# Varying a nanobody against a DUF2170 domain-containing protein

The surface covered by this nanobody combined a loop, neighbouring strands and a largely nonpolar helix face. It belonged to a DUF2170 domain-containing protein from Rhodanobacteraceae. Every verdict on binding here, like every structure, came from computation rather than measurement.

Target sequence: MTNRKAPSAGAARQKAFRERMSGLGMTIPRIYMTEDEQAMVREFLRHARGEHTEQLLAGMDFASVHEKWSAPRLCEALAAHAGTHGELREVRLEGLPPAIGLSLARYGKLPARLTVGDEEIFATTVLCTKGAVKSAARFNEACLRLGPTLPLSNVGLVGDDYILFGQLSAHAPLANIVEELDVLGRNAVRAHEELAALIR

Starting nanobody: EVQLVESGGGLVQPGGSLTLSCAASGSSSKPLLMAWYRQAPGKKRELVAGIYLLGYAIYADSVKGRFTISRDNAKNSVYLQMNSLRAEDTAVYYCAVALFDDGPVEHWGQGTLVTVSS

Predicted structure:
């Protein structure tokens, strides 16, 4: 007949600690090391885990901490942002390959579109079509002169569409993407004001 | 302040056509967006079509190919040509504008009734 005791309070704490460590993906390595090697490993782990972790993360390239956005992941993040903030509306995936459509609620509900490439995010809004302009030559020159005056945006021609666009890293934090969309909207309003006299 | 005067509503048979008109007055600047919304009984107000100052137009999916929006910037006027009308197009149609001011503020007309019935 075996006489088994309940685990002591110390044994229960050790078990809970090991379970927490395992949940973080930590294990105890089975490696023979000299005392000097152990000291170096302890010092490295102290830096990697300890009081300098925040500074290490700040010193890492922002791209290395943030996974590249995909259109579905970014769409979900922007939709969640829109649920608690009013500046973005109607956030949805659209098209093949998927892109993100949305409305810039502060700026006349202007439609905007984001495409997510391997390296970059393009944020775009359509200004007008070529058929709407009085003179393409005069309109194109006005766009070229306007572009350098638009912070973080520029004017382009894609097919028959004059667009306003901005570009970000595909690893940019969500907050930067939201800011770029606000800047795009402000610049679009300004572009409408500046170019209106050149429309039929 | 900004005033919107709608016209062109009425009774029409299915498959028929109407043109809605709206003129904006009382603003020294041209509206950024001029739009038509509609509200059927028991439903929320929905965008039908909108047109921006530079002439870019947007449409609800339910009206694409049947409705055409246009604007005359010299007159601050917006027009909605409605063709191939259906019973489900029956609603009060509201003219709306968004100015260049920050925020989602829009100015609304009083509405004009469009009834599509035999």
């Amino acid at each position: 007949m075996t006489n088994r005791k309940a685990p002591s309070a110390g044994a229960a704490r050790q078990k809970a600690f090991r379970e927490r460590m395992s949940g973080l993906g930590m294990t105890i390595p089975r490696i023979y090391m000299t005392e000097d090697e152990q000291a170096m490993v302890r010092e490295f782990l102290r830096h990697a885990r300890g009081e300098h972790t925040e500074q290490l993360l700040a010193g890492m390239d922002f791209a290395s901490v943030h996974e590249k956005w995909s259109a579905p992941r970014l769409c979900e993040a922007l939709a969640a942002h829109a649920g608690t903030h009013g500046e973005l509306r109607e956030v949805r995936l659209e098209g093949l390959p998927p892109a993100i459509g949305l409305s810039l609620a502060r700026y006349g509900k202007l439609p905007a579109r984001l495409t997510v490439g391997d390296e970059e995010i393009f944020a775009t809004t359509v200004l007008c079509t070529k058929g709407a302009v009085k003179s393409a030559a005069r309109f194109n020159e006005a766009c070229l002169r306007l572009g350098p005056t638009l912070p973080l945006s520029n004017v382009g021609l894609v097919g028959d569409d004059y667009i306003l666009f901005g570009q970000l890293s595909a690893h940019a934090p969500l907050a930067n993407i939201v800011e770029e969309l606000d800047v795009l909207g402000r610049n679009a309003v300004r572009a409408h004001e500046e170019l209106a006299a050149l429309i039929r | 302040e900004v005033q919107l005067v709608e016209s062109g509503g009425g009774l029409v048979q299915p498959g028929g056509s109407l043109t809605l008109s709206c003129a904006a007055s009382g603003s020294s600047s041209k509206p950024l967006l001029m739009a038509w919304y509609r509200q059927a009984p028991g439903k929320k107000r929905e965008l039908v079509a909108g047109i921006y100052l530079l002439g870019y137009a947007i449409y609800a999916d339910s009206v694409k190919g049947r409705f055409t929006i246009s604007r005359d910037n010299a007159k601050n006027s917006v027009y909605l040509q409605m063709n191939s009308l259906r019973a489900e197009d029956t609603a009060v149609y509201y003219c709306a504008v968004a100015l260049f001011d920050d925020g989602p503020v829009e100015h609304w007309g009083q509405g004009t009734l469009v009834t599509v019935s035999s």

Numbering is sequential along each chain and follows no antibody scheme. All mutations were in the binder. At the start, its CDR2 lay against the target's strands and the helix around His192, while CDR1 and CDR3 reached both that helix and the loop around Tyr107.

Trial 1. Once p.Leu54Phe and p.Glu106Trp were made, the binder was predicted to grip the target far more loosely than the starting design. Leu54 in CDR2 had nestled among target Leu127, His192, Leu195, Ala196 and Ile199, while Glu106 in CDR3 had formed a salt bridge with target Lys109. The variant could not be placed reliably. Crowding of the pocket, loss of the charge pair or both may have been responsible.

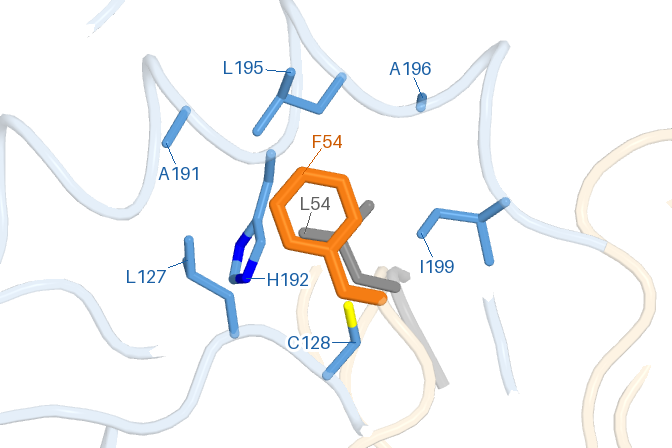
The p.Leu54Phe site, with the old side chain gray, the new one orange and target residues, including Leu127 and Leu195, blue. Here and below, any dashes link polar atoms that lie close in one sampled model; the text follows the consensus of the predictions, so the two can differ.

Trial 2. The p.Gly103Pro variant, set against the starting design, was a stronger predicted binder. Glycine in CDR3 had only grazed target Ala105 and Arg106, whereas proline rested against Arg106. Binder Ile58 also gained contact with target Pro111. Proline adds nonpolar surface and restricts the backbone, so it may have steadied CDR3. The mutation was carried forward.

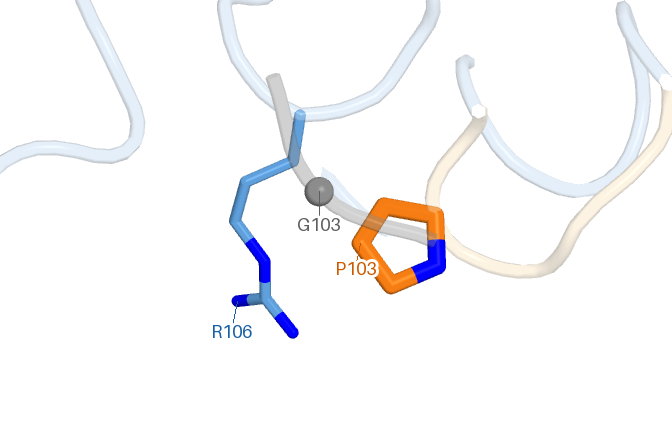
The p.Gly103Pro site beside target Arg106.

Trial 3. Benchmarked against the best design so far, p.Leu53Gln ranked lower for predicted binding. Both side chains at this CDR2 position lay against target His192 and Ala196, so the contacts alone did not explain the drop. A polar amide may have been less suited than leucine to covering alanine's methyl group.

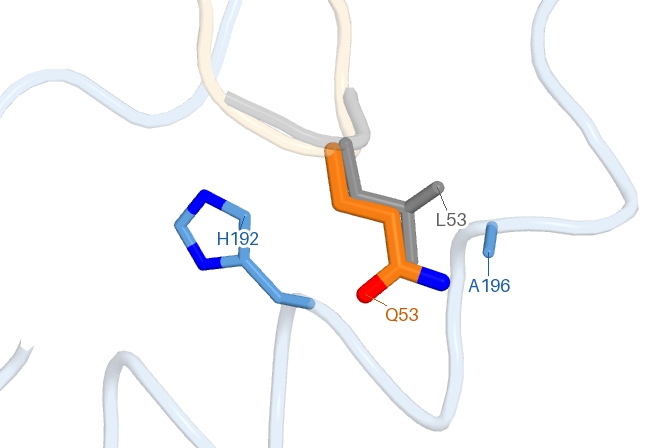
The p.Leu53Gln site with target His192 and Ala196.

Trial 4. With p.Tyr56Met and p.Asp102Trp in place, the modelled grip was much looser than that of the best design so far. Tyr56 in CDR2 had leaned on target Val126, and Asp102 in CDR3 had scarcely reached target Tyr107 and Arg186. No dependable complex emerged, and the effect of losing one ring could not be separated from that of adding another.

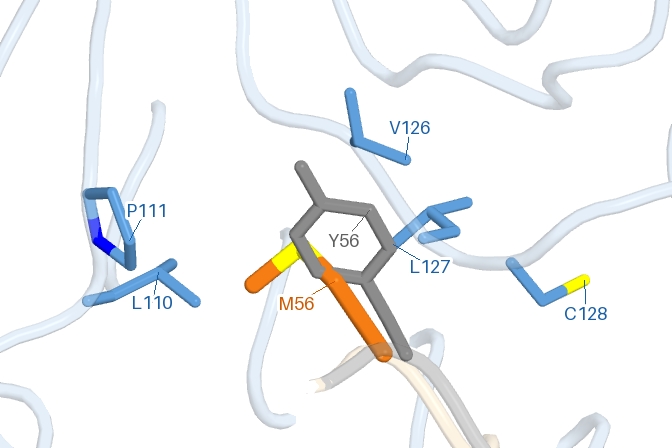
The p.Tyr56Met site near target Pro111 and Val126.

Trial 5. The variant with p.Leu54Pro and p.Glu106Asp was a far weaker predicted binder than the best design so far. It had no trustworthy placement to show what became of the pocket contacts or the salt bridge. Proline could have distorted CDR2 and underfilled the pocket, while aspartate, though still negative, may have been too short for target Lys109.

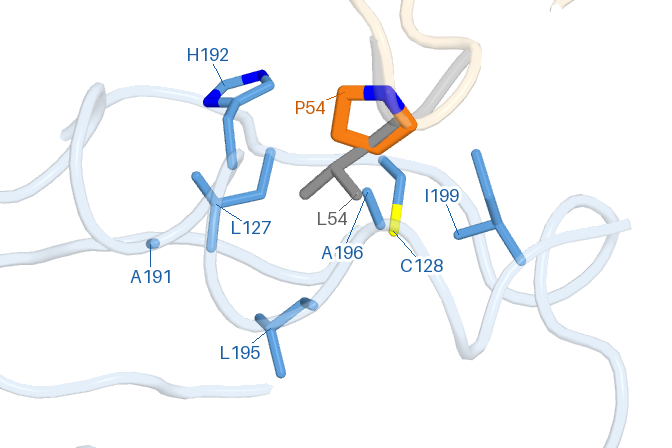
The p.Leu54Pro variant laid onto the earlier pose, near target Leu127 and Leu195.

Trial 6. Compared with the best design so far, p.Tyr52Trp with p.Tyr56Gln ranked lower for computed binding. Tyr52 in CDR2 had hydrogen-bonded to the backbone of target Gly108, Lys109 and Leu110, and pressed against Leu110 and Pro111. Tryptophan touched Gly108, Leu110 and His192 but made none of those bonds. Binder Gln56 still met target Val126. The missing bonds were a plausible cause, although neither mutation was tested alone.

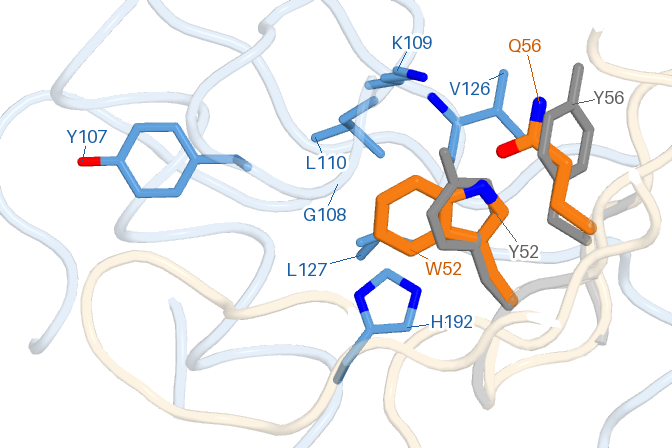
The p.Tyr52Trp and p.Tyr56Gln sites with target Gly108, Leu110, Val126 and His192.

Trial 7. Once p.Leu33Ser was made, the binder was expected to hold far more loosely than the best design so far. In CDR1, leucine's packing against target Gly108 gave way to a hydrogen bond with its backbone, and binder Leu32 gained contact with target Tyr107 and Gly108. However, binder Tyr52 lost its bonds to target Gly108 and Leu110, and binder Ile58 left target Pro111. Leucine's bulk had probably supported the neighbouring CDR2 contacts.

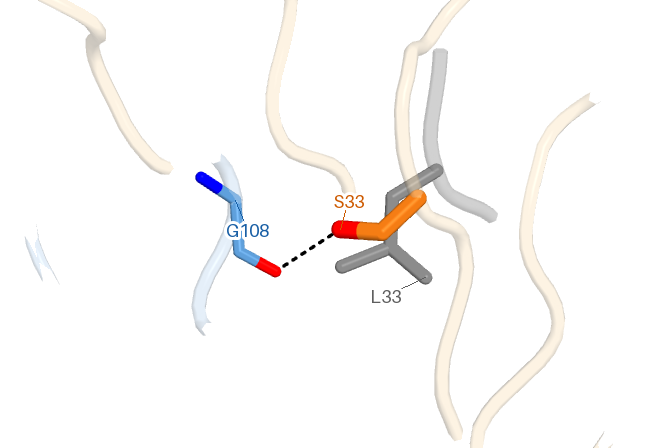
The p.Leu33Ser site beside target Gly108.

Trial 8. The p.Leu54Met variant, set against the best design so far, was a weaker predicted binder. Methionine kept all of leucine's pocket partners and also reached target Phe139. Extra contact need not mean a better fit: the flexible chain may have cost more to hold still, or matched the pocket's shape less closely.

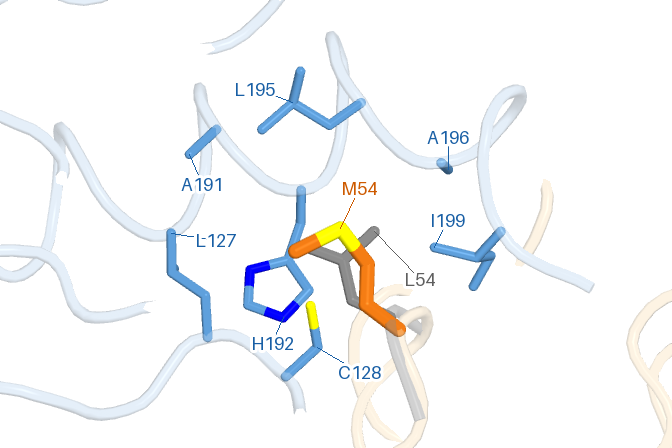
The p.Leu54Met site among target Leu127, Leu195 and Ile199.

Trial 9. Benchmarked against the best design so far, p.Ile58Leu with p.Leu99Pro ranked lower for modelled binding. Residue 58 in CDR2 still touched target Pro111, and residue 99 in CDR3 had no lasting target contact in either form. Binder Phe100, however, lost contact with target His192. Proline may have shifted its neighbour, though the change at 58 could also have contributed.

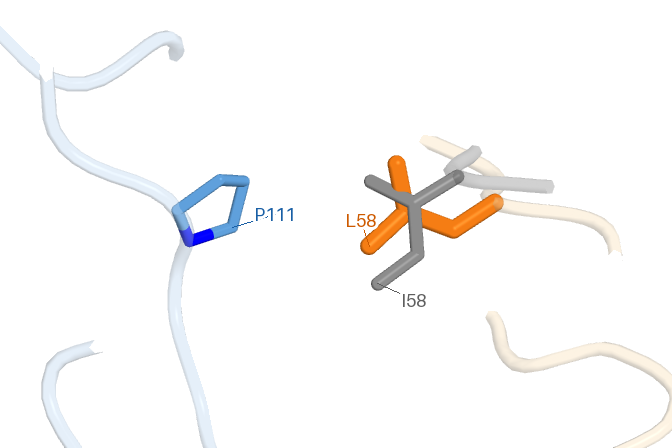
The p.Ile58Leu site beside target Pro111.

Trial 10. After p.Pro103Tyr, the predicted grip was looser than that of the best design so far. Proline had rested on target Arg106, whereas tyrosine lay against Tyr107 and Val189. These new contacts apparently did not make up for losing proline's packing or its restraint on CDR3.

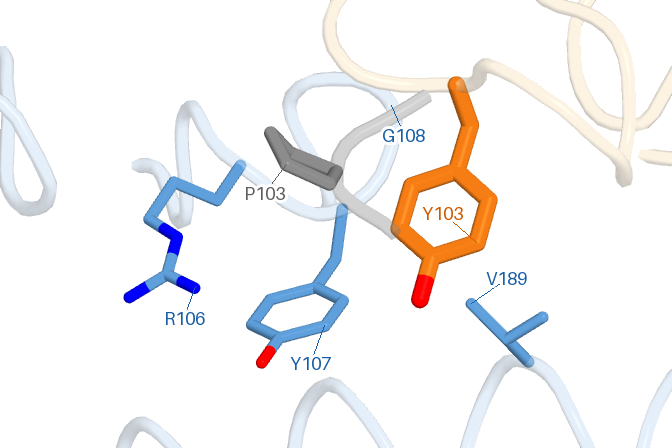
The p.Pro103Tyr site near target Arg106, Tyr107 and Val189, with the old binder laid onto the new pose.

Trial 11. The variant with p.Leu53Gln and p.Leu54Ile was a much weaker computed binder than the best design so far. Both leucines had covered the target helix around His192 and Ala196, and without them the binder's position was uncertain. Because p.Leu53Gln alone had cost less, isoleucine probably added to the damage, perhaps because it branches closer to the backbone.

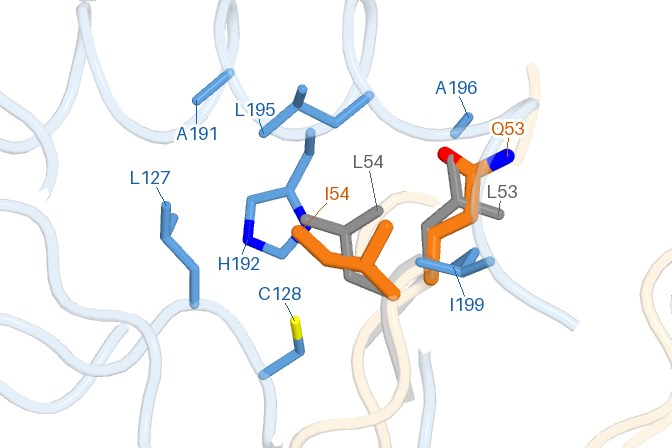
The p.Leu54Ile and p.Leu53Gln sites with target Leu127, His192 and Ala196.

Trial 12. Compared with the best design so far, p.Phe100Leu ranked higher for predicted binding. Phenylalanine in CDR3 had touched target Val189, His192 and Glu193, while leucine kept only Val189 and Glu193. The contacts did not explain the gain, though a smaller nonpolar group may have sat more comfortably against the helix. The mutation was kept alongside p.Gly103Pro.

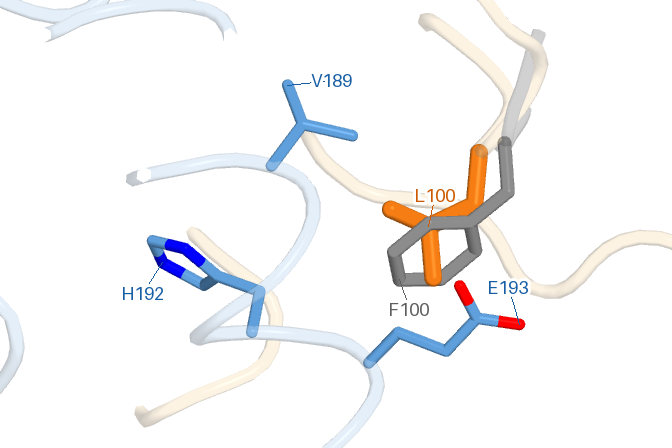
The p.Phe100Leu site with target Val189, His192 and Glu193.

Trial 13. Once p.Leu32Tyr and p.Pro104Gly were made, the binder was predicted to grip more tightly than the best design so far. Leu32 in CDR1 had touched target His192; tyrosine spanned Tyr107, Val189 and His192 and hydrogen-bonded to the Tyr107 backbone. In CDR3, residue 104 traded packing against target Tyr107 and Val189 for a backbone-to-backbone bond with Arg106. Binder Tyr52 also gained contact with target His192, and binder Pro103 with target Tyr107. Glycine may have made room for the ring, but neither mutation could be credited alone. Both were carried forward.

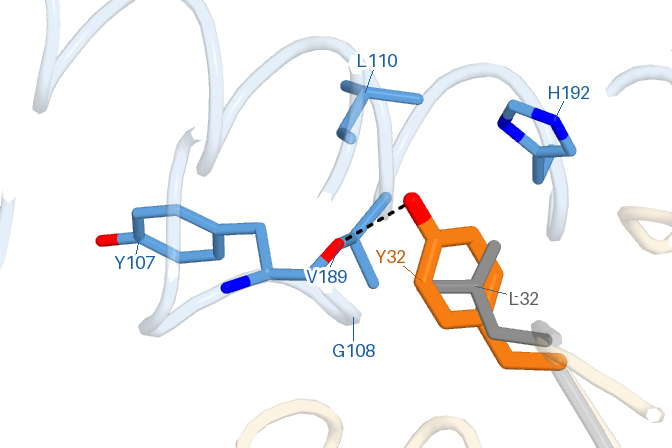
The p.Leu32Tyr site among target Tyr107, Val189 and His192.

Trial 14. The variant with p.Leu54Tyr and p.Leu100Lys, set against the best design so far, was a far weaker predicted binder. Binder Leu54 had filled the nonpolar pocket, and Leu100 had lain against target Glu193. Lysine could in principle pair with that glutamate, but no reliable complex was obtained. A bulky, hydroxyl-tipped ring in the pocket was one possible cause.

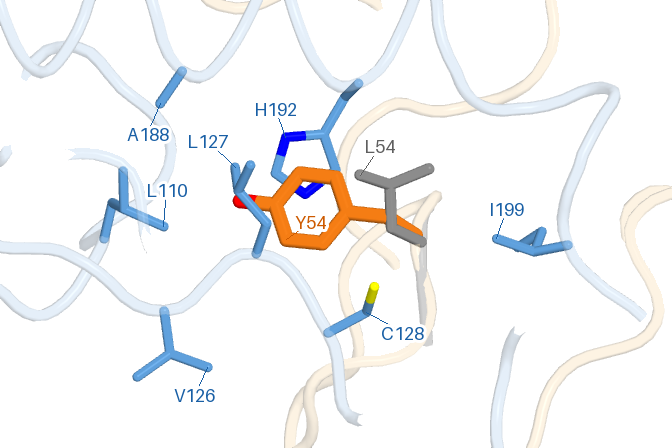
The p.Leu54Tyr variant laid onto the earlier pose, near target Leu127, His192 and Ile199.

Trial 15. Benchmarked against the best design so far, p.Leu54Phe with p.Pro103His ranked far lower for computed binding. By then, binder Pro103 lay against target Tyr107 and Val189 and shared a backbone hydrogen bond with Gly108, while binder Leu54 still occupied its pocket. The variant's placement was too uncertain to interpret. An overfilled pocket or a slacker CDR3 could each have contributed.

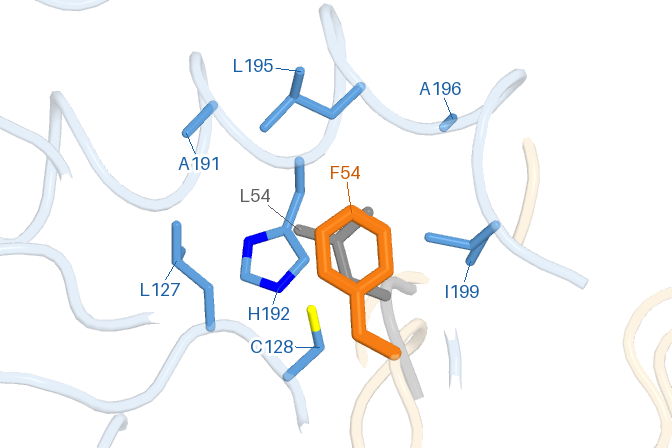
The p.Leu54Phe site among target Leu127, Leu195 and Ile199.

Trial 16. With p.Tyr32Phe, the binder was expected to hold about as tightly as the best design so far. Phenylalanine lost the bond to the target Tyr107 backbone but still covered Tyr107, Val189 and His192, and added Gly108. Binder Tyr52 lost contact with target His192. The tie suggested that the ring mattered more than its hydroxyl. Tyrosine was retained.

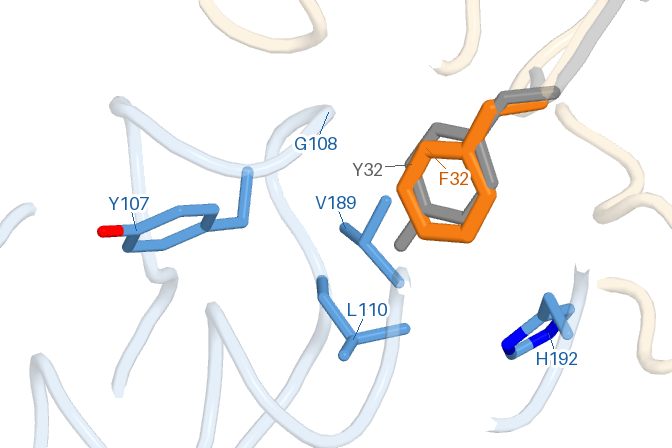
The p.Tyr32Phe site with target Tyr107, Gly108, Val189 and His192.

Trial 17. The p.Tyr32Arg variant was a far weaker modelled binder than the best design so far. Tyrosine had bridged the target's loop and helix, whereas arginine yielded no credible bound arrangement. A flexible, charged side chain was probably ill suited to the largely nonpolar space between target Tyr107 and Val189.

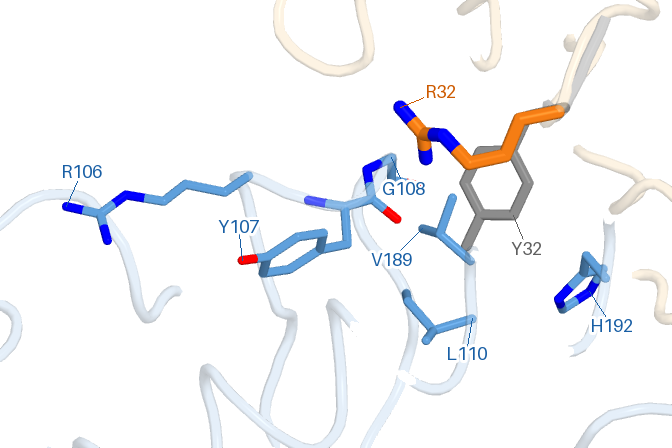
The p.Tyr32Arg variant laid onto the earlier pose, near target Tyr107, Val189 and His192.

The best design overall came from trial 13. It carried p.Leu32Tyr, p.Phe100Leu, p.Gly103Pro and p.Pro104Gly, had a confidently modelled interface and ranked far above the start for predicted binding.

Final nanobody: EVQLVESGGGLVQPGGSLTLSCAASGSSSKPYLMAWYRQAPGKKRELVAGIYLLGYAIYADSVKGRFTISRDNAKNSVYLQMNSLRAEDTAVYYCAVALLDDPGVEHWGQGTLVTVSS

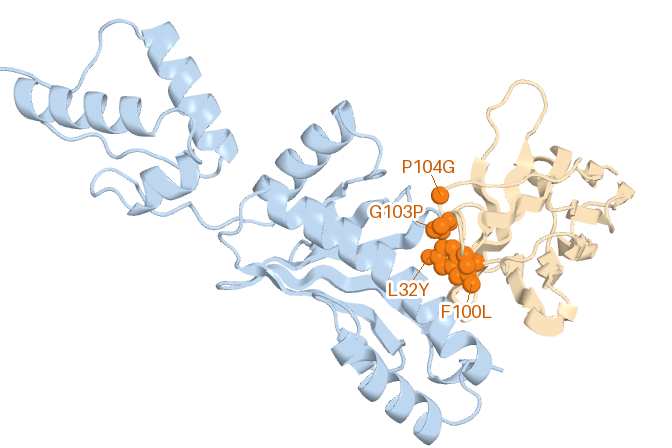
The whole final complex, with the target pale blue, the binder pale orange and side chains that differ from the start as orange spheres.

Against this target, the predictions favored a binder with leucine at 54, in the pocket lined by target Leu127, Leu195 and Ile199, and another at 53 against the helix. Every variant replacing Leu54 fared worse, although only methionine was tested alone. They also favored keeping binder Tyr52 bonded to the target backbone from Gly108 to Leu110, with nonpolar Leu33 nearby. Binder Tyr56, Ile58 and Glu106 met target Val126, Pro111 and Lys109 respectively, but their individual worth was never isolated.

Between the target's loop and helix, the predictions favored an aromatic ring at binder position 32, paired with glycine at 104, along with proline at 103 and leucine over phenylalanine at 100. They argued against arginine at 32, against the polar replacements tried at 33 and 53, and against gaining a new contact at the expense of established backbone hydrogen bonds.